A glutamate on one strand of the target lies within salt-bridge reach of three arginines from the starting binder, amid a mix of acidic and hydrophobic neighbours. The target is a DUF2283 domain-containing protein from Candidatus Thorarchaeota, and the binder is an 82-residue helical minibinder. All structures and outcomes here are computed, and none has been checked by experiment.

Target sequence: MQVEYDKVADSVYFRFKGEDVAESIEIGEGVVIDYDSKGGICGIEVLAFSKRDLDLNRLVKLRDEELVAEVATV

Starting binder: SAQDVFEASRRVFRRLVALATDIIENGDDPGERARTLEFVRVTILGLRAAIARALESGKKSGELRNLDSRLEQLLTTVRAAQ

That glutamate is E45, and its partners are the binder's R10 and R14 on helix 1 and R70 on helix 3. Each round makes one substitution in the running best and compares the variant with it.

## Round 1: E63A

Binder E63, on helix 3, rests against target V21. With alanine in its place, the modelled interface improves greatly, and E63A is carried forward.

A63 still touches V21, and its backbone forms a hydrogen bond with that of target A22. Binder Q3, F6 and R10 gain contacts with target D20, V21 and Y13, respectively, although R10 loses its salt bridge to E45. A small, neutral side chain probably lets the helix settle closer to this acidic stretch.

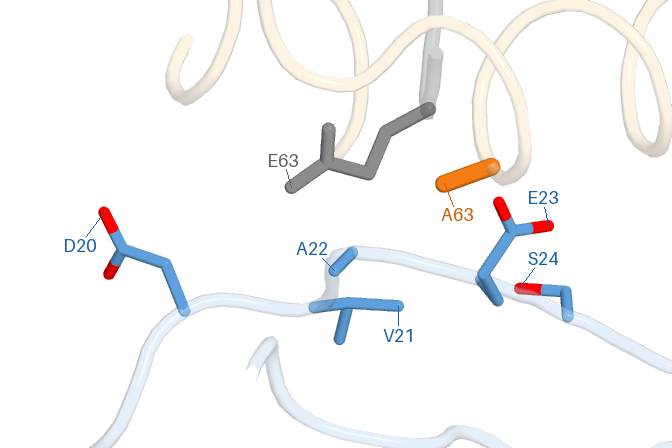
E63A beside target V21 and A22, with the old side chain in gray, the new one in orange and target residues in blue. Dashes in these pictures mark polar contacts in a single prediction; some don't hold up in repeat predictions, and the text doesn't count them.

## Round 2: R14T

Threonine replaces binder R14, which reaches from helix 1 to pair with target E45 and lie against L47. Predicted affinity decreases sharply, so R14 stays.

The variant cannot be placed on the target with confidence. Short, neutral threonine presumably supplies neither the charge for E45 nor the reach to L47.

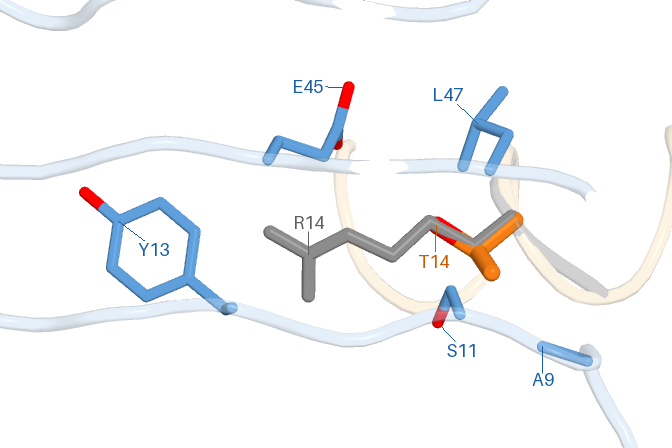
R14T laid onto the earlier design's pose, near target S11, E45 and L47.

## Round 3: A18S

Binder A18, on helix 1, sits against target A9. Changing it to serine is predicted to impair binding, and the alanine is retained.

S18 keeps the A9 contact and adds a hydrogen bond to the backbone of target V8. A hydroxyl must shed water to enter a nonpolar spot, and the new bond may not repay that cost.

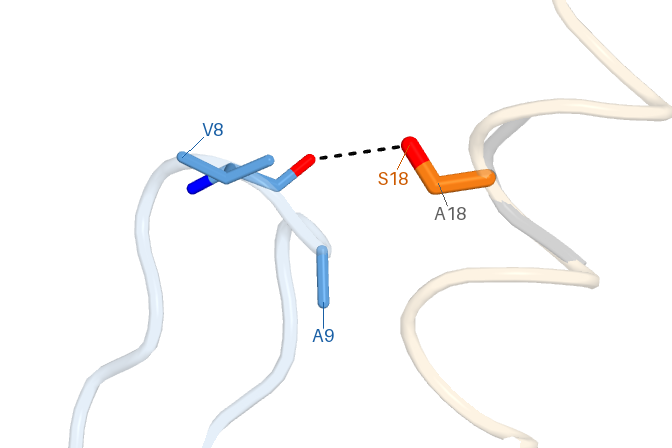
A18S next to target V8 and A9.

## Round 4: R14M

Binder R14, in contact with target E45 and L47, now becomes methionine. The modelled interface deteriorates severely, leaving the running best unchanged.

Again, no reliable bound arrangement emerges. Methionine is long and suits a helix, yet it fares badly, as threonine does. Together, the two variants suggest that the missing feature is arginine's charged tip.

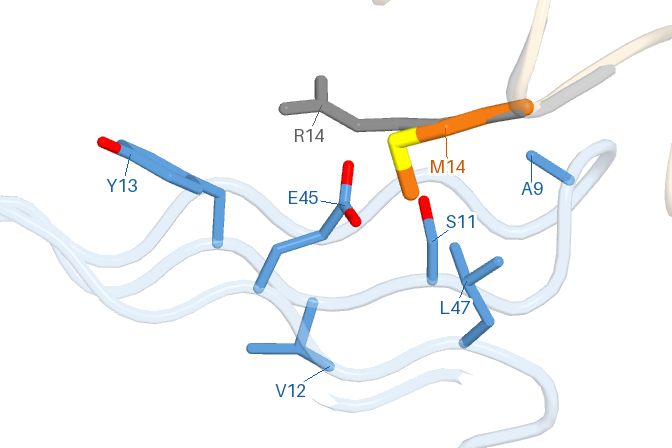
R14M superimposed on the earlier design's pose, with target Y13, E45 and L47.

## Round 5: Q73R

On helix 3, binder Q73 only grazes target E26. Substituting arginine is predicted to improve binding, and Q73R joins the running best.

R73 forms a salt bridge with E26, which likely explains the gain, since arginine adds both length and a complementary charge. Elsewhere, binder A63 shifts its side-chain contact from target V21 to E23, and binder N66 loses a hydrogen bond to the backbone of target S24.

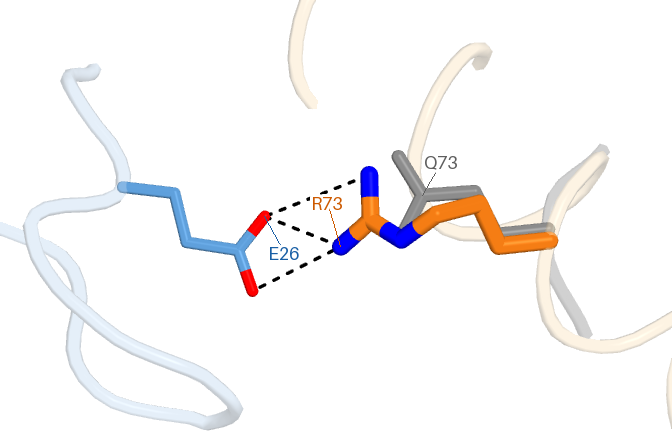
Q73R and target E26.

## Round 6: K60N

In the running best, the binder's loop residue K60 leans on target V21 and hydrogen bonds to its backbone. Predicted affinity increases with asparagine here, so K60N is kept.

N60 preserves the hydrogen bond without the packing. Binder Q3 now also bonds to the V21 backbone, binder G62 makes a backbone hydrogen bond with target A22, and binder A63 returns from E23 to V21. The shorter side chain may allow a closer fit between the two backbones.

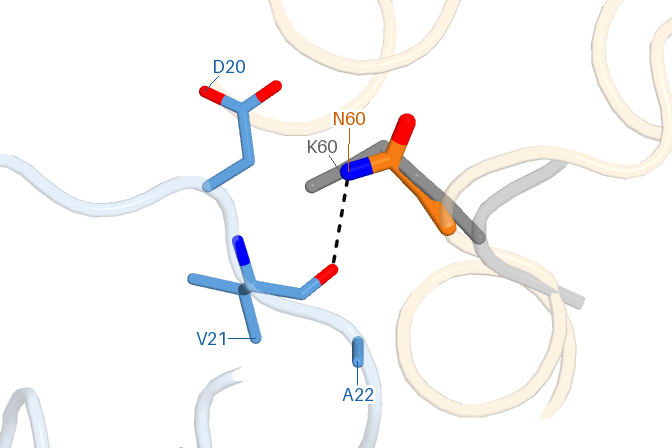
K60N alongside target D20, V21 and A22.

## Round 7: R15K

Lysine replaces binder R15, a helix 1 residue that pairs with target D6 and touches V8 and A9. Predicted affinity is essentially unchanged, and the running best keeps arginine.

K15 holds the salt bridge but gives up the packing, which suggests that those extra contacts contribute little.

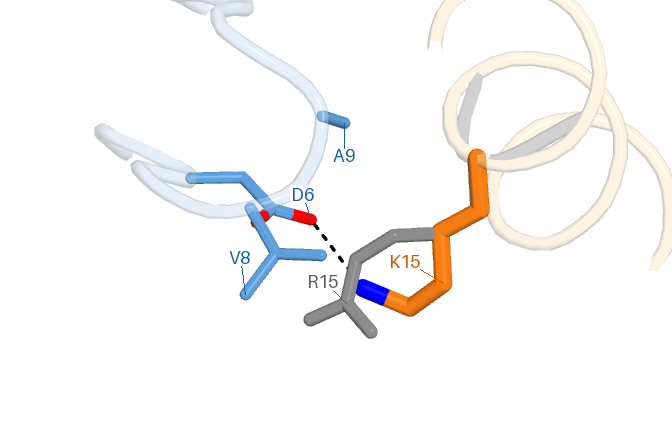
R15K near target D6, V8 and A9.

## Round 8: N66T

Binder N66 lies on helix 3 against target S24. With threonine there, the modelled interface is about as good as before, and the substitution is not adopted.

T66 touches S24 and hydrogen bonds to its backbone. That bond may simply replace one with water, for little net benefit.

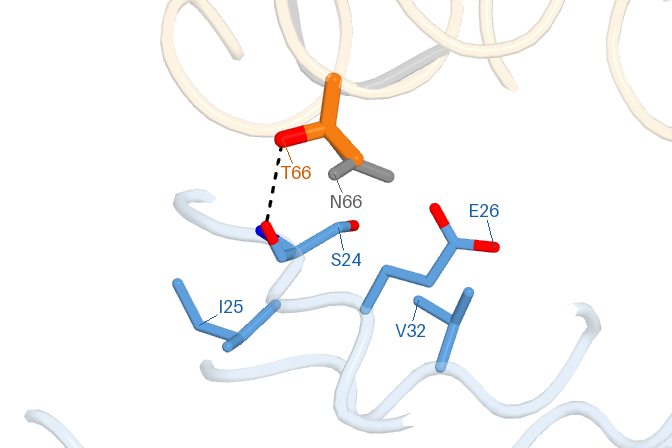
N66T with target S24, I25, E26 and V32.

## Round 9: Q3N

Early in helix 1, binder Q3 contacts target D20 and bonds to the backbone of V21. Shortening it to asparagine has no clear effect on predicted binding, so Q3 remains.

N3 stays against D20 and hydrogen bonds to it instead of V21. One polar contact appears to stand in for the other.

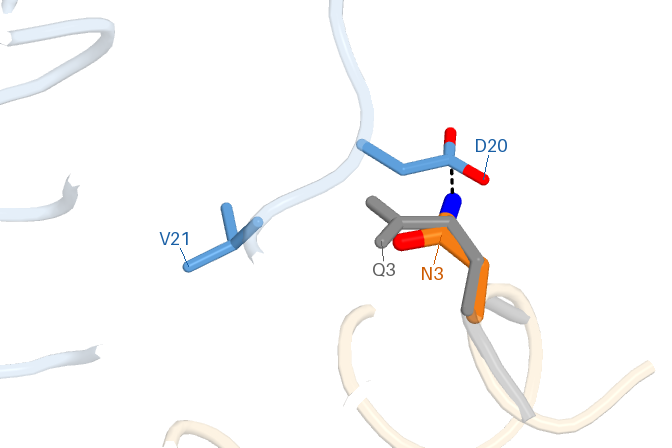
Q3N beside target D20 and V21.

## Round 10: E7M

Methionine takes the place of binder E7, which forms a salt bridge from helix 1 to the target's R15. Predicted affinity holds level, and E7 is retained.

M7 lies against target Y13, while binder R10 loses its contact with that ring. Binder R11 gains a salt bridge to target E4, and binder N66 bonds to the backbone of target S24. The gains and losses plausibly cancel.

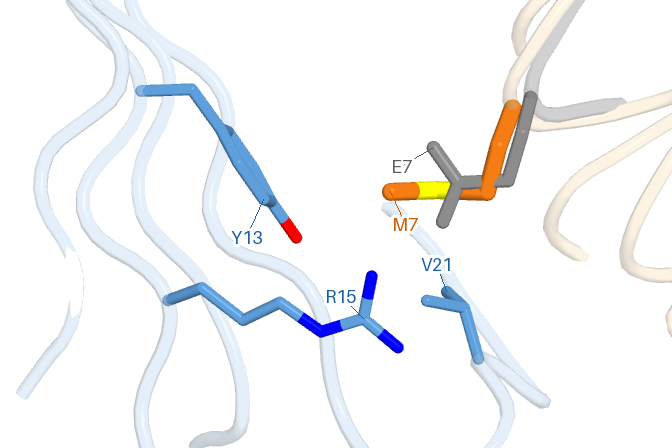
E7M among target Y13, R15 and V21.

## Round 11: F6P

Binder F6, on helix 1, presses against target V21. Proline at this position is predicted to impair binding greatly and is discarded.

The variant's position on the target is too uncertain to assign contacts. Proline removes the aromatic ring and also lacks the backbone NH that a helix uses for hydrogen bonding. Lost packing, a distorted helix or both could be responsible.

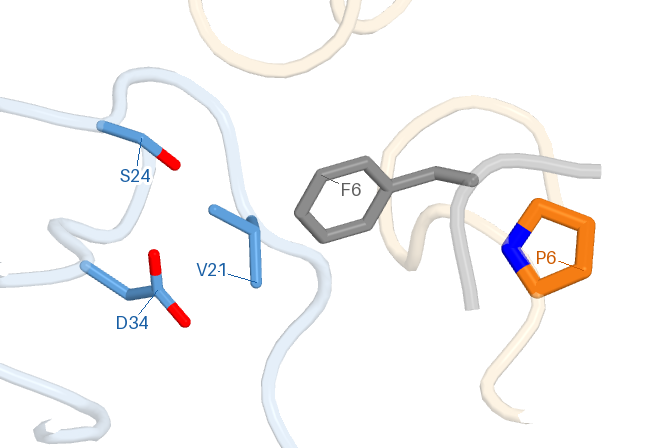
F6P overlaid on the earlier design's pose, with target V21, S24 and D34.

## Round 12: R70A

Binder R70 extends from helix 3 across target E26 and V32 and pairs with E45. When it is cut back to alanine, the modelled interface deteriorates, so R70 stays.

A70 makes no consistent contact with the target, and binder R14 stops packing against E45. The arginine seems both to supply its own contacts and to help position its neighbour.

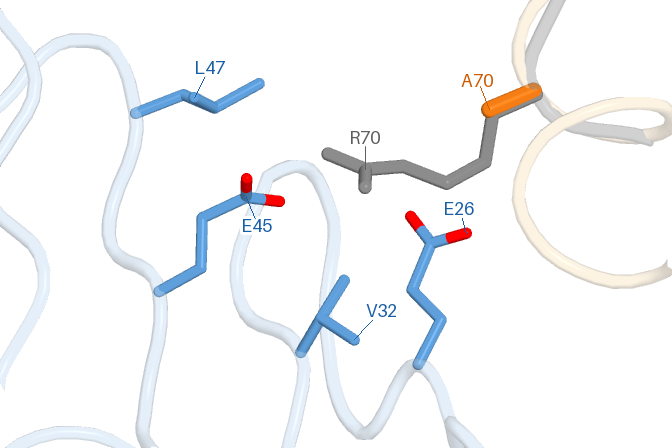
R70A facing target E26, V32, E45 and L47.

## Round 13: N66S

Serine replaces binder N66, the neighbour of target S24. Predicted binding is much the same, and the running best does not change.

Like threonine, S66 touches S24 and bonds to its backbone. A small hydroxyl side chain apparently offers no advantage over the amide.

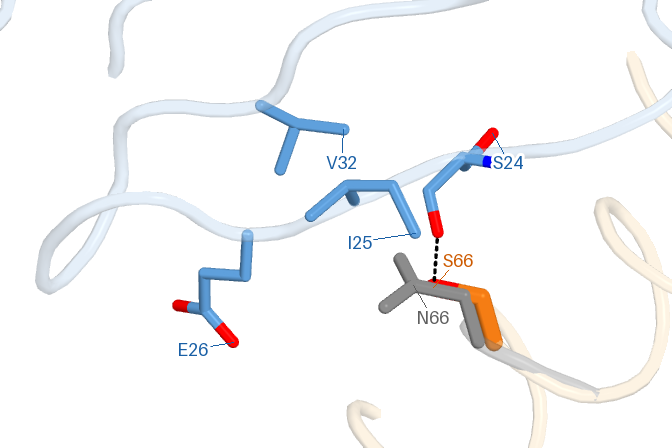
N66S near target S24, I25, E26 and V32.

## Round 14: N66L

Binder N66, whose contact is with target S24, next becomes leucine. The modelled interface neither improves nor deteriorates appreciably, and asparagine is kept.

L66 spreads over target S24, I25, E26 and V32. The contacts alone do not explain why this broader packing brings no gain.

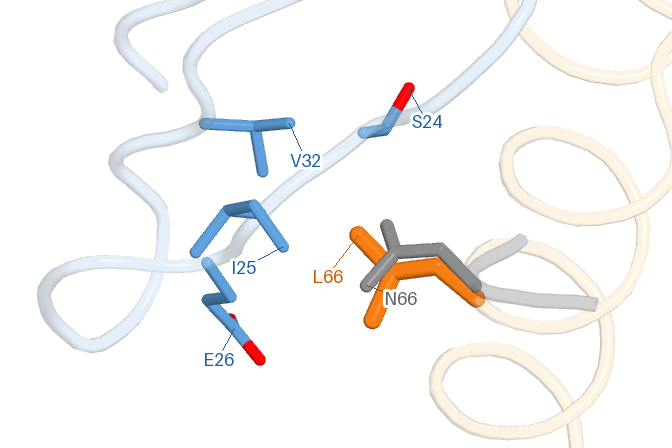
N66L against target S24, I25, E26 and V32.

## Round 15: T21V

Binder T21, on helix 1, has no persistent contact with the target. Exchanging it for valine leaves predicted affinity about where it was, so threonine remains.

The valine finds no steady partner either. Swapping a hydroxyl for a methyl probably matters little outside the contact surface.

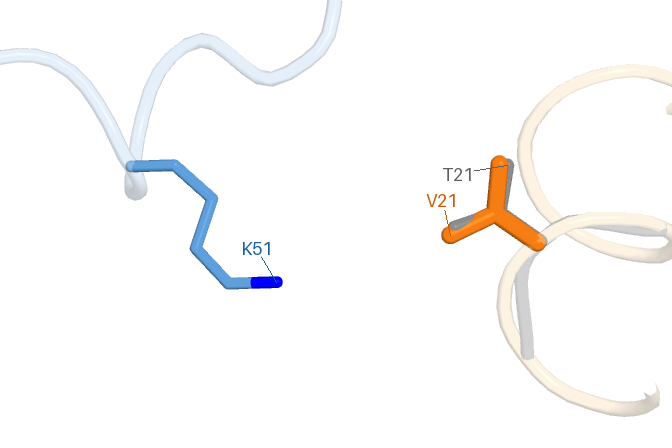
The binder's T21V with target K51.

## Round 16: T21D

Aspartate now replaces binder T21, which lacks a regular partner on the target. There is little change in predicted binding, and the substitution is set aside.

D21 also makes no lasting contact. Similar results for a nonpolar and a charged residue suggest that this position contributes little to the interface.

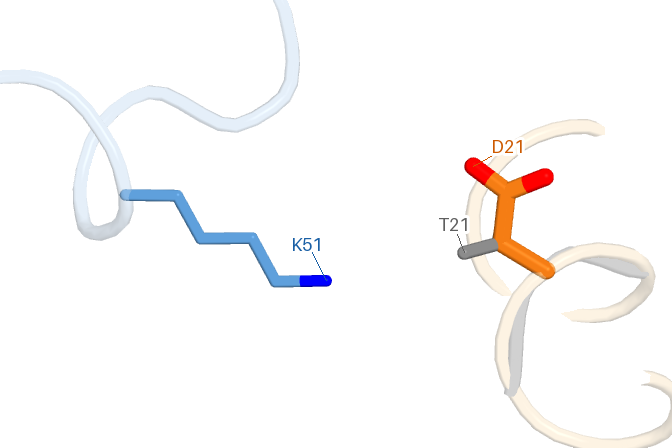
The binder's T21D with target K51.

## The resulting design

The overall best carries E63A, K60N and Q73R. Its interface is modelled with confidence, and it is predicted to bind far better than the starting design.

Final binder: SAQDVFEASRRVFRRLVALATDIIENGDDPGERARTLEFVRVTILGLRAAIARALESGKNSGALRNLDSRLERLLTTVRAAQ

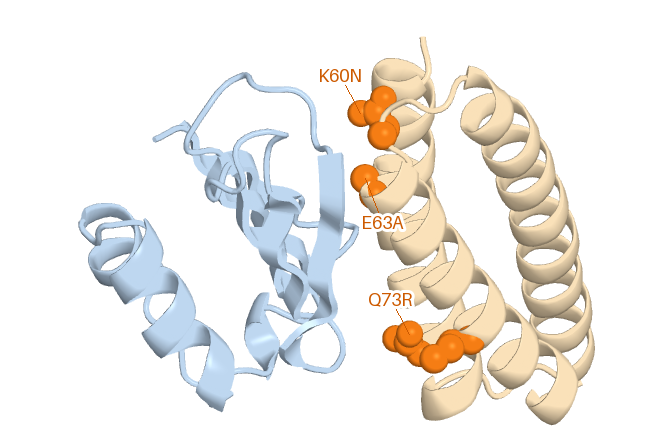
The final complex, with the target in pale blue, the binder in pale orange and the side chains that differ from the start as orange spheres.

## What the target wants

The predictions favor long, positively charged side chains opposite the target's acidic strands: binder R14 and R70 at target E45, and binder R73 at target E26. Arginine and lysine serve equally at binder position 15, opposite target D6. Binder R10 bridges target D34 and E45 in the final model, though no substitution tests its contribution.

Around target V21 and A22, they favor compact, neutral residues, with asparagine at binder position 60 and alanine at 63 accompanying a set of hydrogen bonds to the target's backbone. Nonpolar contacts complete the surface, with binder F6 on target V21 and binder A18 on target A9. Binder positions 3, 7, 21 and 66 tolerate the substitutions tried without benefiting from them.

The predictions argue against neutral replacements for binder R14 or R70, proline at position 6 and serine at position 18. They also caution against choosing a residue merely because it adds a hydrogen bond or more packing, since neither reliably increases predicted affinity.